Side-chain swaps in a nanobody designed against adenylyl-sulfate kinase

The site on bacterial adenylyl-sulfate kinase posed a mixed chemical problem. A binder had to cover leucine, isoleucine and methionine side chains, find partners for loop backbone groups, and accommodate a lysine and an arginine. All structures, and every gain, loss or tie described here, were computed rather than measured.

Target sequence: MNVKSTNISWHRALVDREMREKLLGQNGILIWFTGLSGSGKSTIASELEMRLYNMGRLTYLLDGDNVRHGLNSNLGFTKEDRIENIRRTAEVCKLFVDSGIITISTFISPFKDDRDKVRKLLGKDFVEVYVDCPLEVCESRDPKGIYKKARNGEIKDFTGVDSPYEVPDNPEIVVSTNLDTVQQCVNKILDFLSCKVQE

Starting nanobody sequence: EVQLVESGGGLVQAGGSLGLSCSASGLISPDSAMGWYRQAPGKQREFVARISAVLVPLYADTVKGRFTISRDNAKNTVYLQMNSLKPEDTAVYYCSSWKGILDDYWGQGTLVTVSS

Predicted starting complex, target first:
């Protein structure tokens, strides 16, 4: 990792992750949704968040569009900016997970190398959810009108149109929004979380 | 083997009070959270309250201000004091204990009936 700043050192706090998790009565984890725009990532993530809230769990959802209104407001949609968007967001997710928060992230995150860096950063705390939805179905839904803009040339380097999406090799979970209901997809994620061993 | 045993359920008039307890037999992780859920007839099980191993409580909005959760770590026992009871509080109340993401252990439940 390239650190631009000089004369900085790492400081260890007296309150560590184990103490924060004991205080909260839960363990932190990152649930990272990946998939095409219009695939249903945000819908499934919002329902998952509500279900966990109704189970008395503290969650935080980091939506790919929402972070661009603040944290990432200086980033556009070039390849370089999309890479930095994911990198910066992953570092924030790590802080939330270290705080004991069940962290949910909804980013297209089309490139395997970028997702692999997030996986390396979060280690055992990383749960990749691939939201599998064929491009033609995502485009027919087009909830933001964004595919229409991409086809018209108003948006360049749009994933699935003039930029690729690289399907994950080994996601922990695959959900199929063209085949299953939102509740079925969420139940699959909750079933995985019930089986996951925590230390 | 860990078993959670609820007690204190019964019939109570609306506006009344009732105390539930849940004792854990066997070895529970000292870091475990403990809590209460309830299930009314024909409805899904819902969260009521939980308390962390360091005694930090959390309440569902529907019970906040009326219910109080407490815990005796030496006895591995969690308590739920229910005041100002309403007919809609009628349910089977389940004790639960967990350390990780989702609940590890569940009791068999105790019935609370609030008559109008």
């Amino acid at each position: 990792m390239n650190v631009k700043s000089t004369n900085i050192s790492w400081h260890r706090a007296l309150v560590d992750r184990e103490m924060r998790e004991k205080l909260l009565g839960q363990n932190g984890i990152l649930i990272w949704f990946t998939g095409l725009s219009g695939s249903g990532k945000s819908t499934i993530a919002s329902e998952l968040e509500m279900r966990l809230y109704n189970m008395g769990r503290l969650t935080y959802l980091l939506d790919g569009d929402n972070v661009r209104h603040g944290l990432n407001s200086n980033l556009g949609f070039t390849k370089e900016d999309r890479i930095e968007n994911i990198r910066r967001t992953a570092e924030v997710c790590k802080l939330f997970v270290d705080s004991g928060i069940i962290t949910i992230s909804t980013f297209i995150s089309p490139f395997k190398d970028d997702r692999d860096k997030v996986r390396k950063l979060l280690g055992k705390d990383f749960v990749e959810v691939y939201v599998d939805c064929p491009l033609e179905v995502c485009e027919s839904r087009d909830p933001k009108g964004i595919y229409k803009k991409a086809r018209n040339g108003e948006i360049k380097d749009f994933t699935g149109v003039d930029s690729p999406y690289e399907v994950p090799d080994n996601p922990e979970i695959v959900v199929s929004t063209n085949l299953d209901t939102v509740q079925q997809c969420v139940n699959k994620i909750l079933d995985f979380l019930s089986c996951k061993v925590q230390e | 083997e860990v078993q959670l045993v609820e007690s204190g359920g019964g019939l109570v008039q609306a506006g009344g009070s009732l105390g539930l307890s849940c004792s854990a037999s066997g070895l529970i992780s000292p870091d475990s959270a403990m809590g209460w859920y309830r299930q009314a007839p024909g409805k899904q099980r819902e969260f009521v309250a939980r308390i962390s191993a360091v005694l930090v409580p959390l309440y569902a909005d529907t019970v906040k201000g009326r219910f109080t959760i407490s815990r005796d770590n030496a006895k591995n026992t969690v308590y739920l004091q229910m005041n100002s009871l309403k007919p809609e509080d009628t349910a089977v109340y389940y004790c639960s204990s967990w350390k990780g993401i989702l609940d590890d252990y569940w009791g068999q439940g105790t019935l609370v009936t609030v008559s109008s």

Residues were numbered sequentially along each chain, without an antibody numbering scheme. Initially, the binder's CDR1 and CDR2 loops lay against target residues K22 to G25, its framework met target M55 to R57, and CDR3 reached from target R57 to the helix bearing L193. Each design was made from and compared with the reference, the best sequence up to that point.

The first design carried G100P in CDR3, where the glycine had grazed target Q26, N27 and Q198. It came out far behind in the prediction. No reliable binding pose emerged, possibly because proline restricted the conformation of the loop.

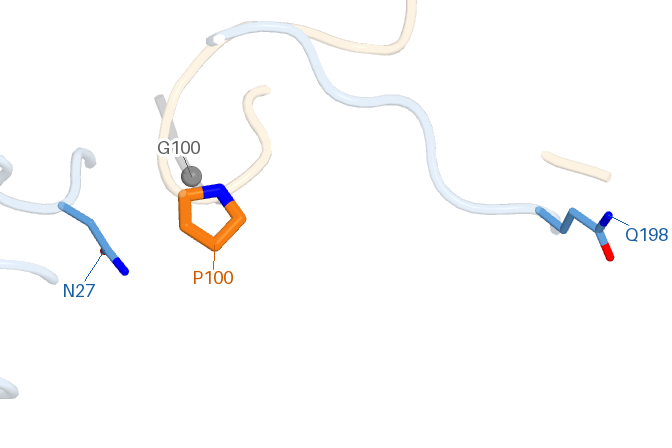
G100P is shown near target N27 and Q198, with the old side chain gray, the new one orange and target residues blue. Dashes in these pictures mark polar contacts in a single prediction; some don't hold up in repeat predictions, and the text doesn't count them.

L102I altered a CDR3 leucine that had rested on target M55, L190, L193 and S194. Predicted binding was improved, and this design became the reference. Isoleucine kept all but the L190 contact, while binder G100 gained a backbone hydrogen bond with target N27 and binder I101 lost its packing there. Branching nearer the backbone may have adjusted the loop while preserving nonpolar contact.

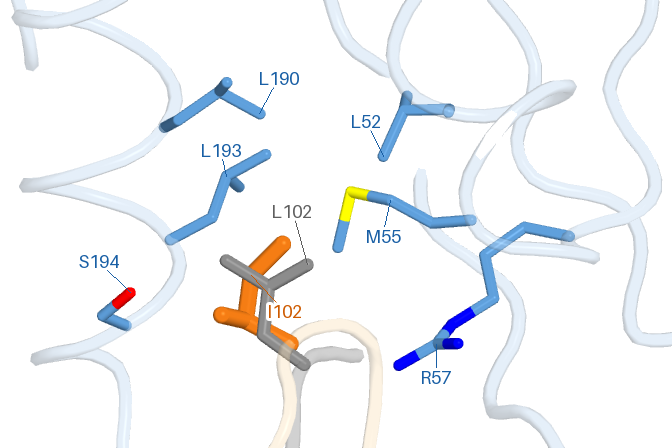
L102I is shown with target M55, L190, L193 and S194.

G100E replaced the glycine that now bonded to target N27. The result was a much poorer predicted binder, with no dependable pose. As with proline, the loop may have needed the flexibility or small size of glycine.

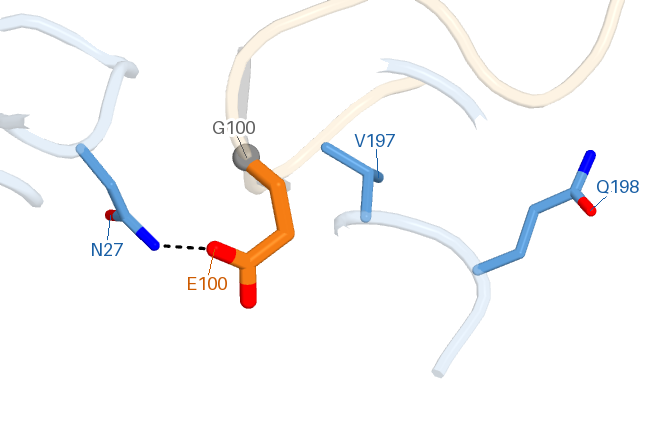
G100E is shown with target N27, V197 and Q198.

S29R and L58M were made together. In CDR1, S29 had lacked a stable target contact, while L58 in CDR2 had lain against target G56. Predicted binding was greatly reduced. Methionine still met G56, and arginine only brushed target N27 and Q198. Elsewhere, binder D31 lost its salt bridge to target K22, and binder Y37 and W98 lost hydrogen bonds to target R57 and G25, respectively. New hydrogen bonds formed, but binder R50 approached the like-charged target R57. This suggested an unfavorable shift of the interface, attributable to neither swap alone.

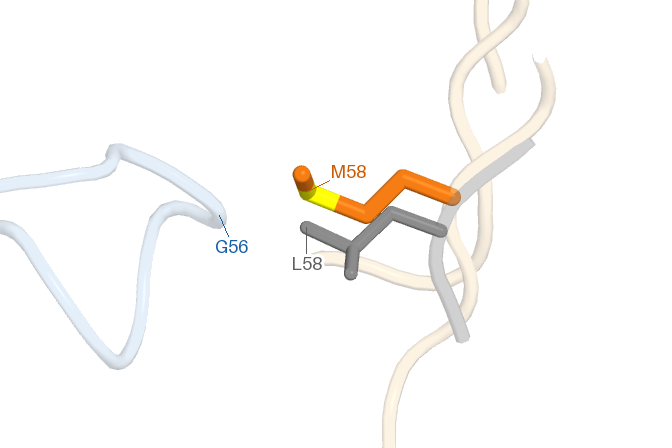
L58M is shown with target G56.

R50D and K99Y replaced a CDR2 arginine hydrogen-bonded to the target L24 backbone and a CDR3 lysine salt-bridged to target E199. The design fell far behind in the prediction and yielded no credible pose. Either the new negative charge or the loss of the lysine's pairing could have contributed.

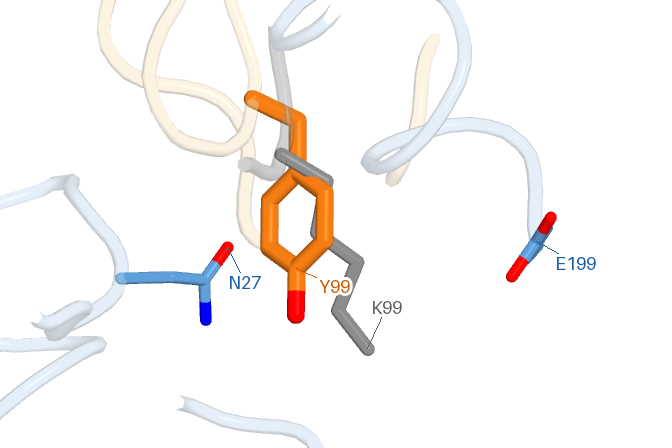
K99Y is shown with target N27 and E199.

The next design combined A53S, at a CDR2 position that skimmed target K22, with D103N, at a CDR3 position salt-bridged to target R57. It was a better predicted binder, and both swaps entered the reference. Serine still only skimmed K22, asparagine hydrogen-bonded to R57, and binder Y37 gained packing on target M55. That packing may have helped, although the two swaps were not separated here.

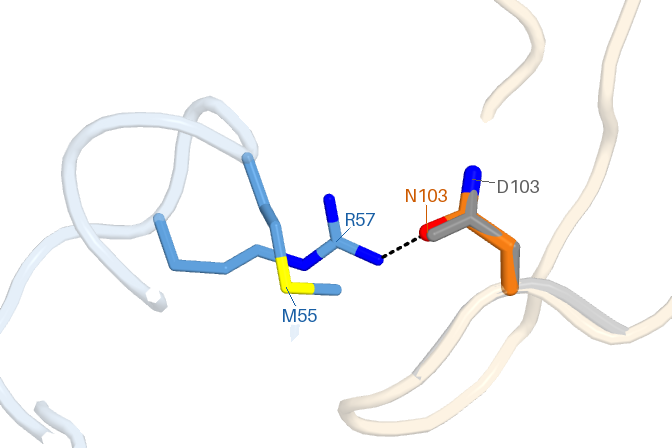
D103N is shown with target M55 and R57.

S52R changed a CDR2 serine whose hydrogen bond in the reference went to the target K22 backbone. Predicted binding dropped sharply, and no pose could be assigned with confidence. A residue so close to the target backbone probably had little room for a long side chain.

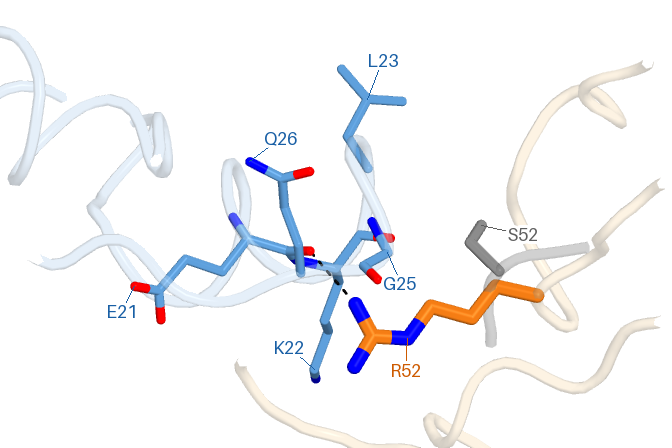
S52R is shown with target K22, L23 and G25.

A33S and I102R replaced a CDR1 alanine lying on target G25 and the isoleucine covering target M55, L193 and S194. This pair came out far behind in the prediction. Serine hydrogen-bonded to the G25 backbone, while arginine packed on target L190 and S194 and formed a salt bridge with target D191. However, position 102 lost M55 and L193, and binder G100 lost its bond to target N27. The polar gains apparently did not repay the lost nonpolar cover, although neither swap was tested alone.

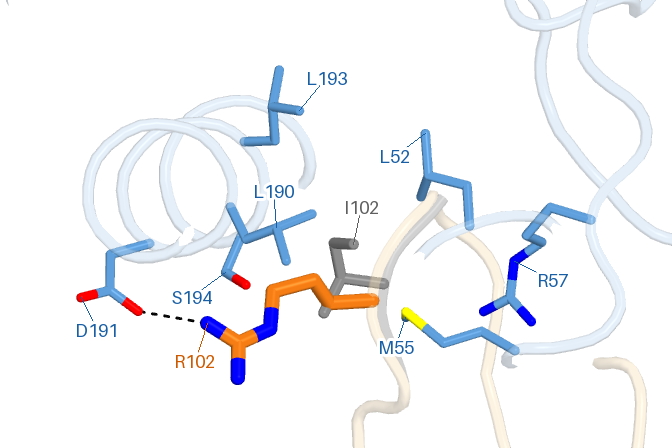
I102R is shown with target M55, L190, D191 and L193.

N103D restored aspartate where asparagine had hydrogen-bonded to target R57. Predicted binding was essentially unchanged, and the reference stayed. The salt bridge returned, while binder Y37 lost its packing on target M55. Either residue therefore seemed an adequate partner for R57, and asparagine alone could not explain the earlier gain.

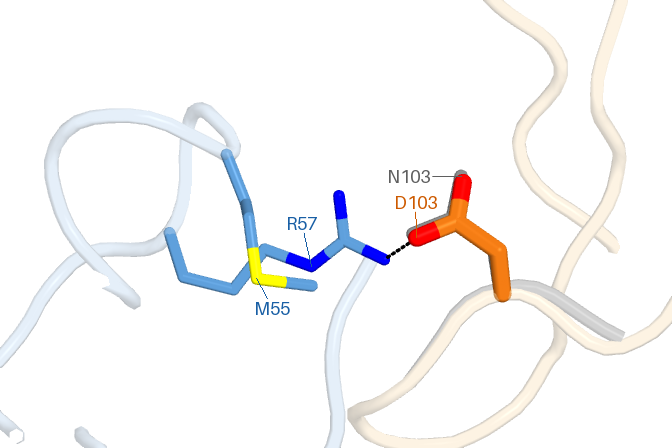
N103D is shown with target M55 and R57.

V54R and V56E replaced two CDR2 valines, the first packed against target K22 and L23 and the second against L23. This was a far poorer predicted binder. Both new residues kept those contacts, and binder S52 gained a hydrogen bond to the L23 backbone, so the contacts did not explain the loss. Charged groups may have been costly beside a leucine, or the arginine may have repelled K22.

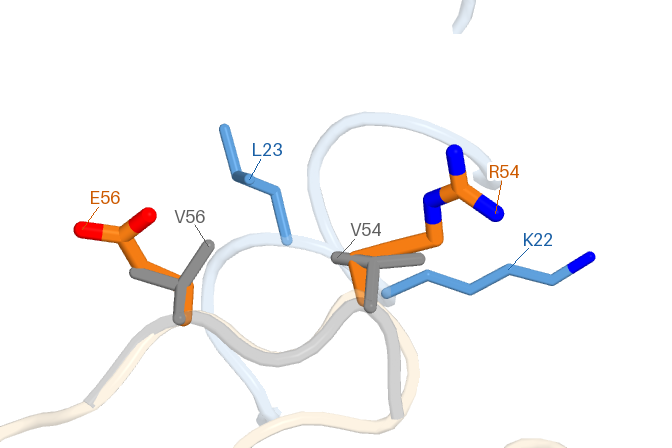
V54R and V56E are shown with target K22 and L23.

D31E was paired with L58Y. In CDR1, D31 had packed and formed a salt bridge with target K22 near the like-charged target E18, while L58 now only grazed target G56. The design was level with the reference in the prediction and was not retained. Glutamate reproduced the aspartate's contacts, and tyrosine made no lasting one. Acid length seemed unimportant at 31, and position 58 appeared peripheral.

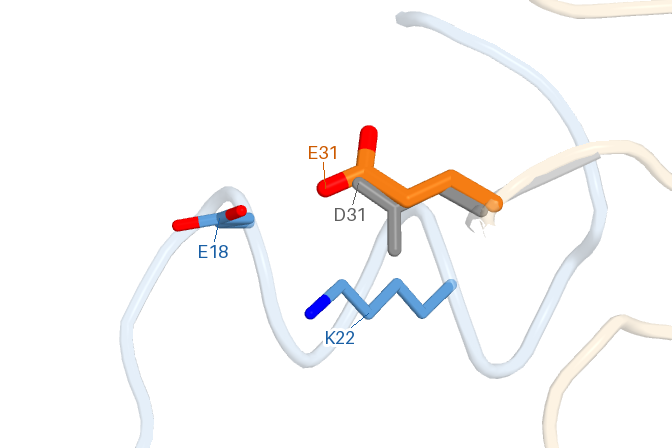
D31E is shown with target E18 and K22.

S52W again replaced the serine bonded to the target K22 backbone. Predicted binding was greatly reduced, with no trustworthy pose. Since tryptophan and arginine differ in charge but are both large, crowding was the likely shared cause.

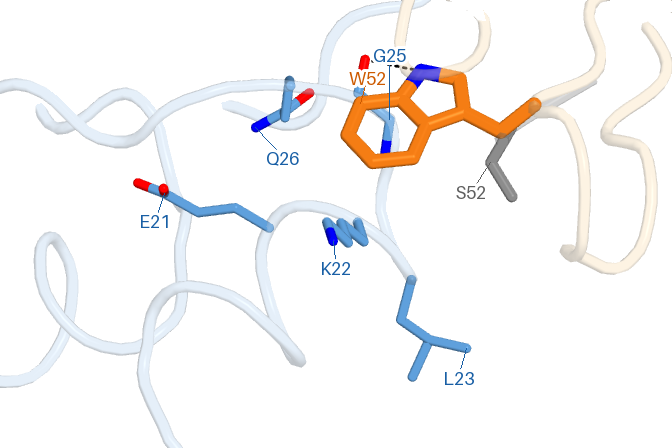
S52W is shown with target K22, L23 and G25.

S53A and I102L restored two starting residues, replacing the serine that skimmed target K22 and the isoleucine on target M55, L193 and S194. Predicted binding stayed about the same, so the reference was kept. Alanine also skimmed K22, and leucine regained target L190. Binder K99 replaced G100 as the backbone partner of target N27, while binder I101 lost contact with the target's own I102. The offsetting changes suggested that isoleucine's earlier advantage depended on context.

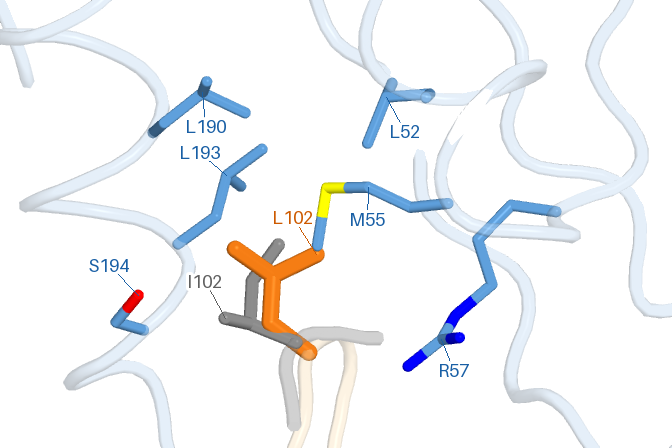
I102L is shown with target M55, L190, L193 and S194.

W98F altered the CDR3 tryptophan that hydrogen-bonded to the target G25 backbone and lay against target R57. The design came out far behind in the prediction. Phenylalanine retained the R57 packing but lacked the ring NH needed to bond with G25, and the bond between binder G100 and target N27 also disappeared. An aromatic ring alone was apparently insufficient.

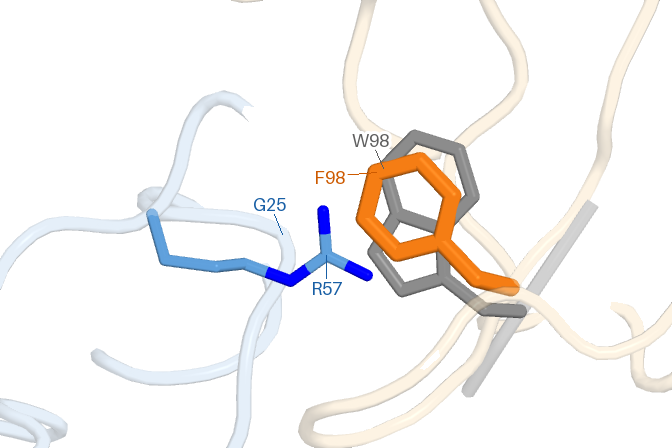
W98F is shown with target G25 and R57.

R50I removed the arginine bonded to the target L24 backbone. Predicted binding was about unchanged, and the swap was not kept. Isoleucine only grazed target G56, but binder framework residue F47 gained packing and a backbone hydrogen bond with target N54, perhaps in compensation. Loss of the arginine's bond was thus unlikely to explain the R50D and K99Y result by itself.

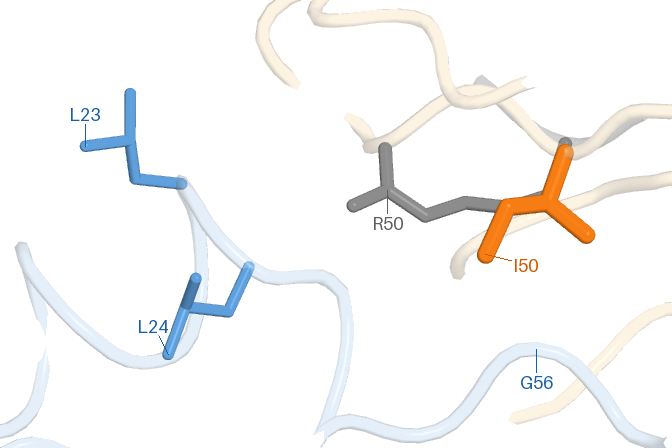
R50I is shown with target L23, L24 and G56.

G100Q and N103E changed the residues hydrogen-bonded to target N27 and R57, respectively. The result was a poorer predicted binder. Glutamine kept the backbone bond and packed on target N27 and V197, and glutamate formed a salt bridge with R57, but binder I102 lost target M55. A side chain could therefore fit at 100, though perhaps by displacing the loop. The two swaps' effects could not be separated.

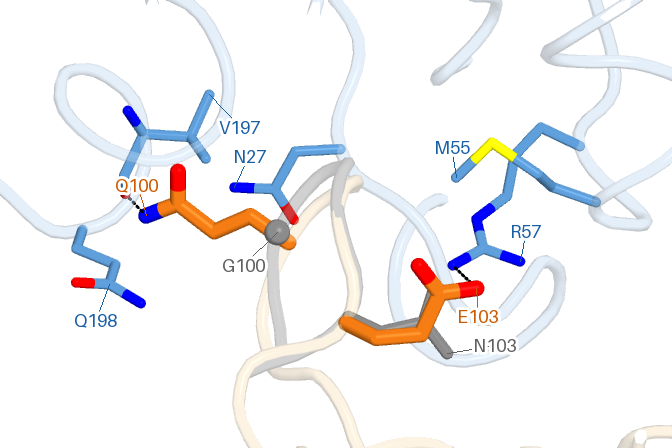
G100Q and N103E are shown with target N27, M55, R57 and V197.

W98G removed the ring that bridged target G25 and R57. Predicted binding fell steeply. Glycine made only marginal contact with G25, binder Y37 and S52 lost their hydrogen bonds to target R57 and K22, and binder R50 bonded to the target G56 backbone close to the like-charged R57. Together with W98F, this suggested that tryptophan held neighboring contacts in place.

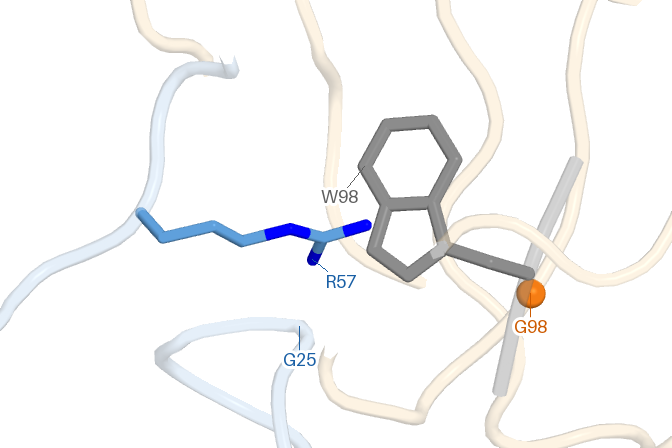
W98G is shown with target G25 and R57.

The best design overall carried A53S, L102I and D103N. It was a far better predicted binder than the starting nanobody, although its interface was modelled with only moderate confidence.

Final nanobody sequence: EVQLVESGGGLVQAGGSLGLSCSASGLISPDSAMGWYRQAPGKQREFVARISSVLVPLYADTVKGRFTISRDNAKNTVYLQMNSLKPEDTAVYYCSSWKGIINDYWGQGTLVTVSS

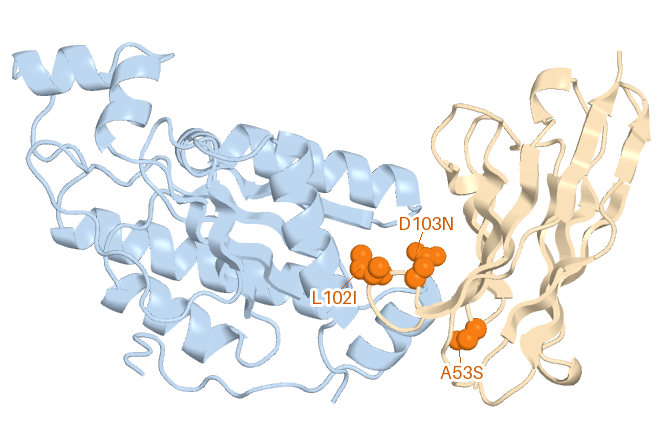
The final complex is shown with the target pale blue, the binder pale orange and the side chains that differ from the start as orange spheres.

On this target, the predictions favored a binder with tryptophan at 98 to span target G25 and R57, glycine at 100, and a small serine at 52 against the target backbone. They favored isoleucine or leucine at 102 over target M55 and L193 and, on evidence from one paired swap, valines at 54 and 56 over target L23. Either acid suited binder position 31 opposite target K22, and asparagine or aspartate suited 103 opposite target R57. Binder Y37, F47 and I101 also carried the modelled interface but were never varied. The predictions argued against bulk at 52, replacing W98 or G100, and adding charge over the nonpolar patches, even when a new salt bridge formed.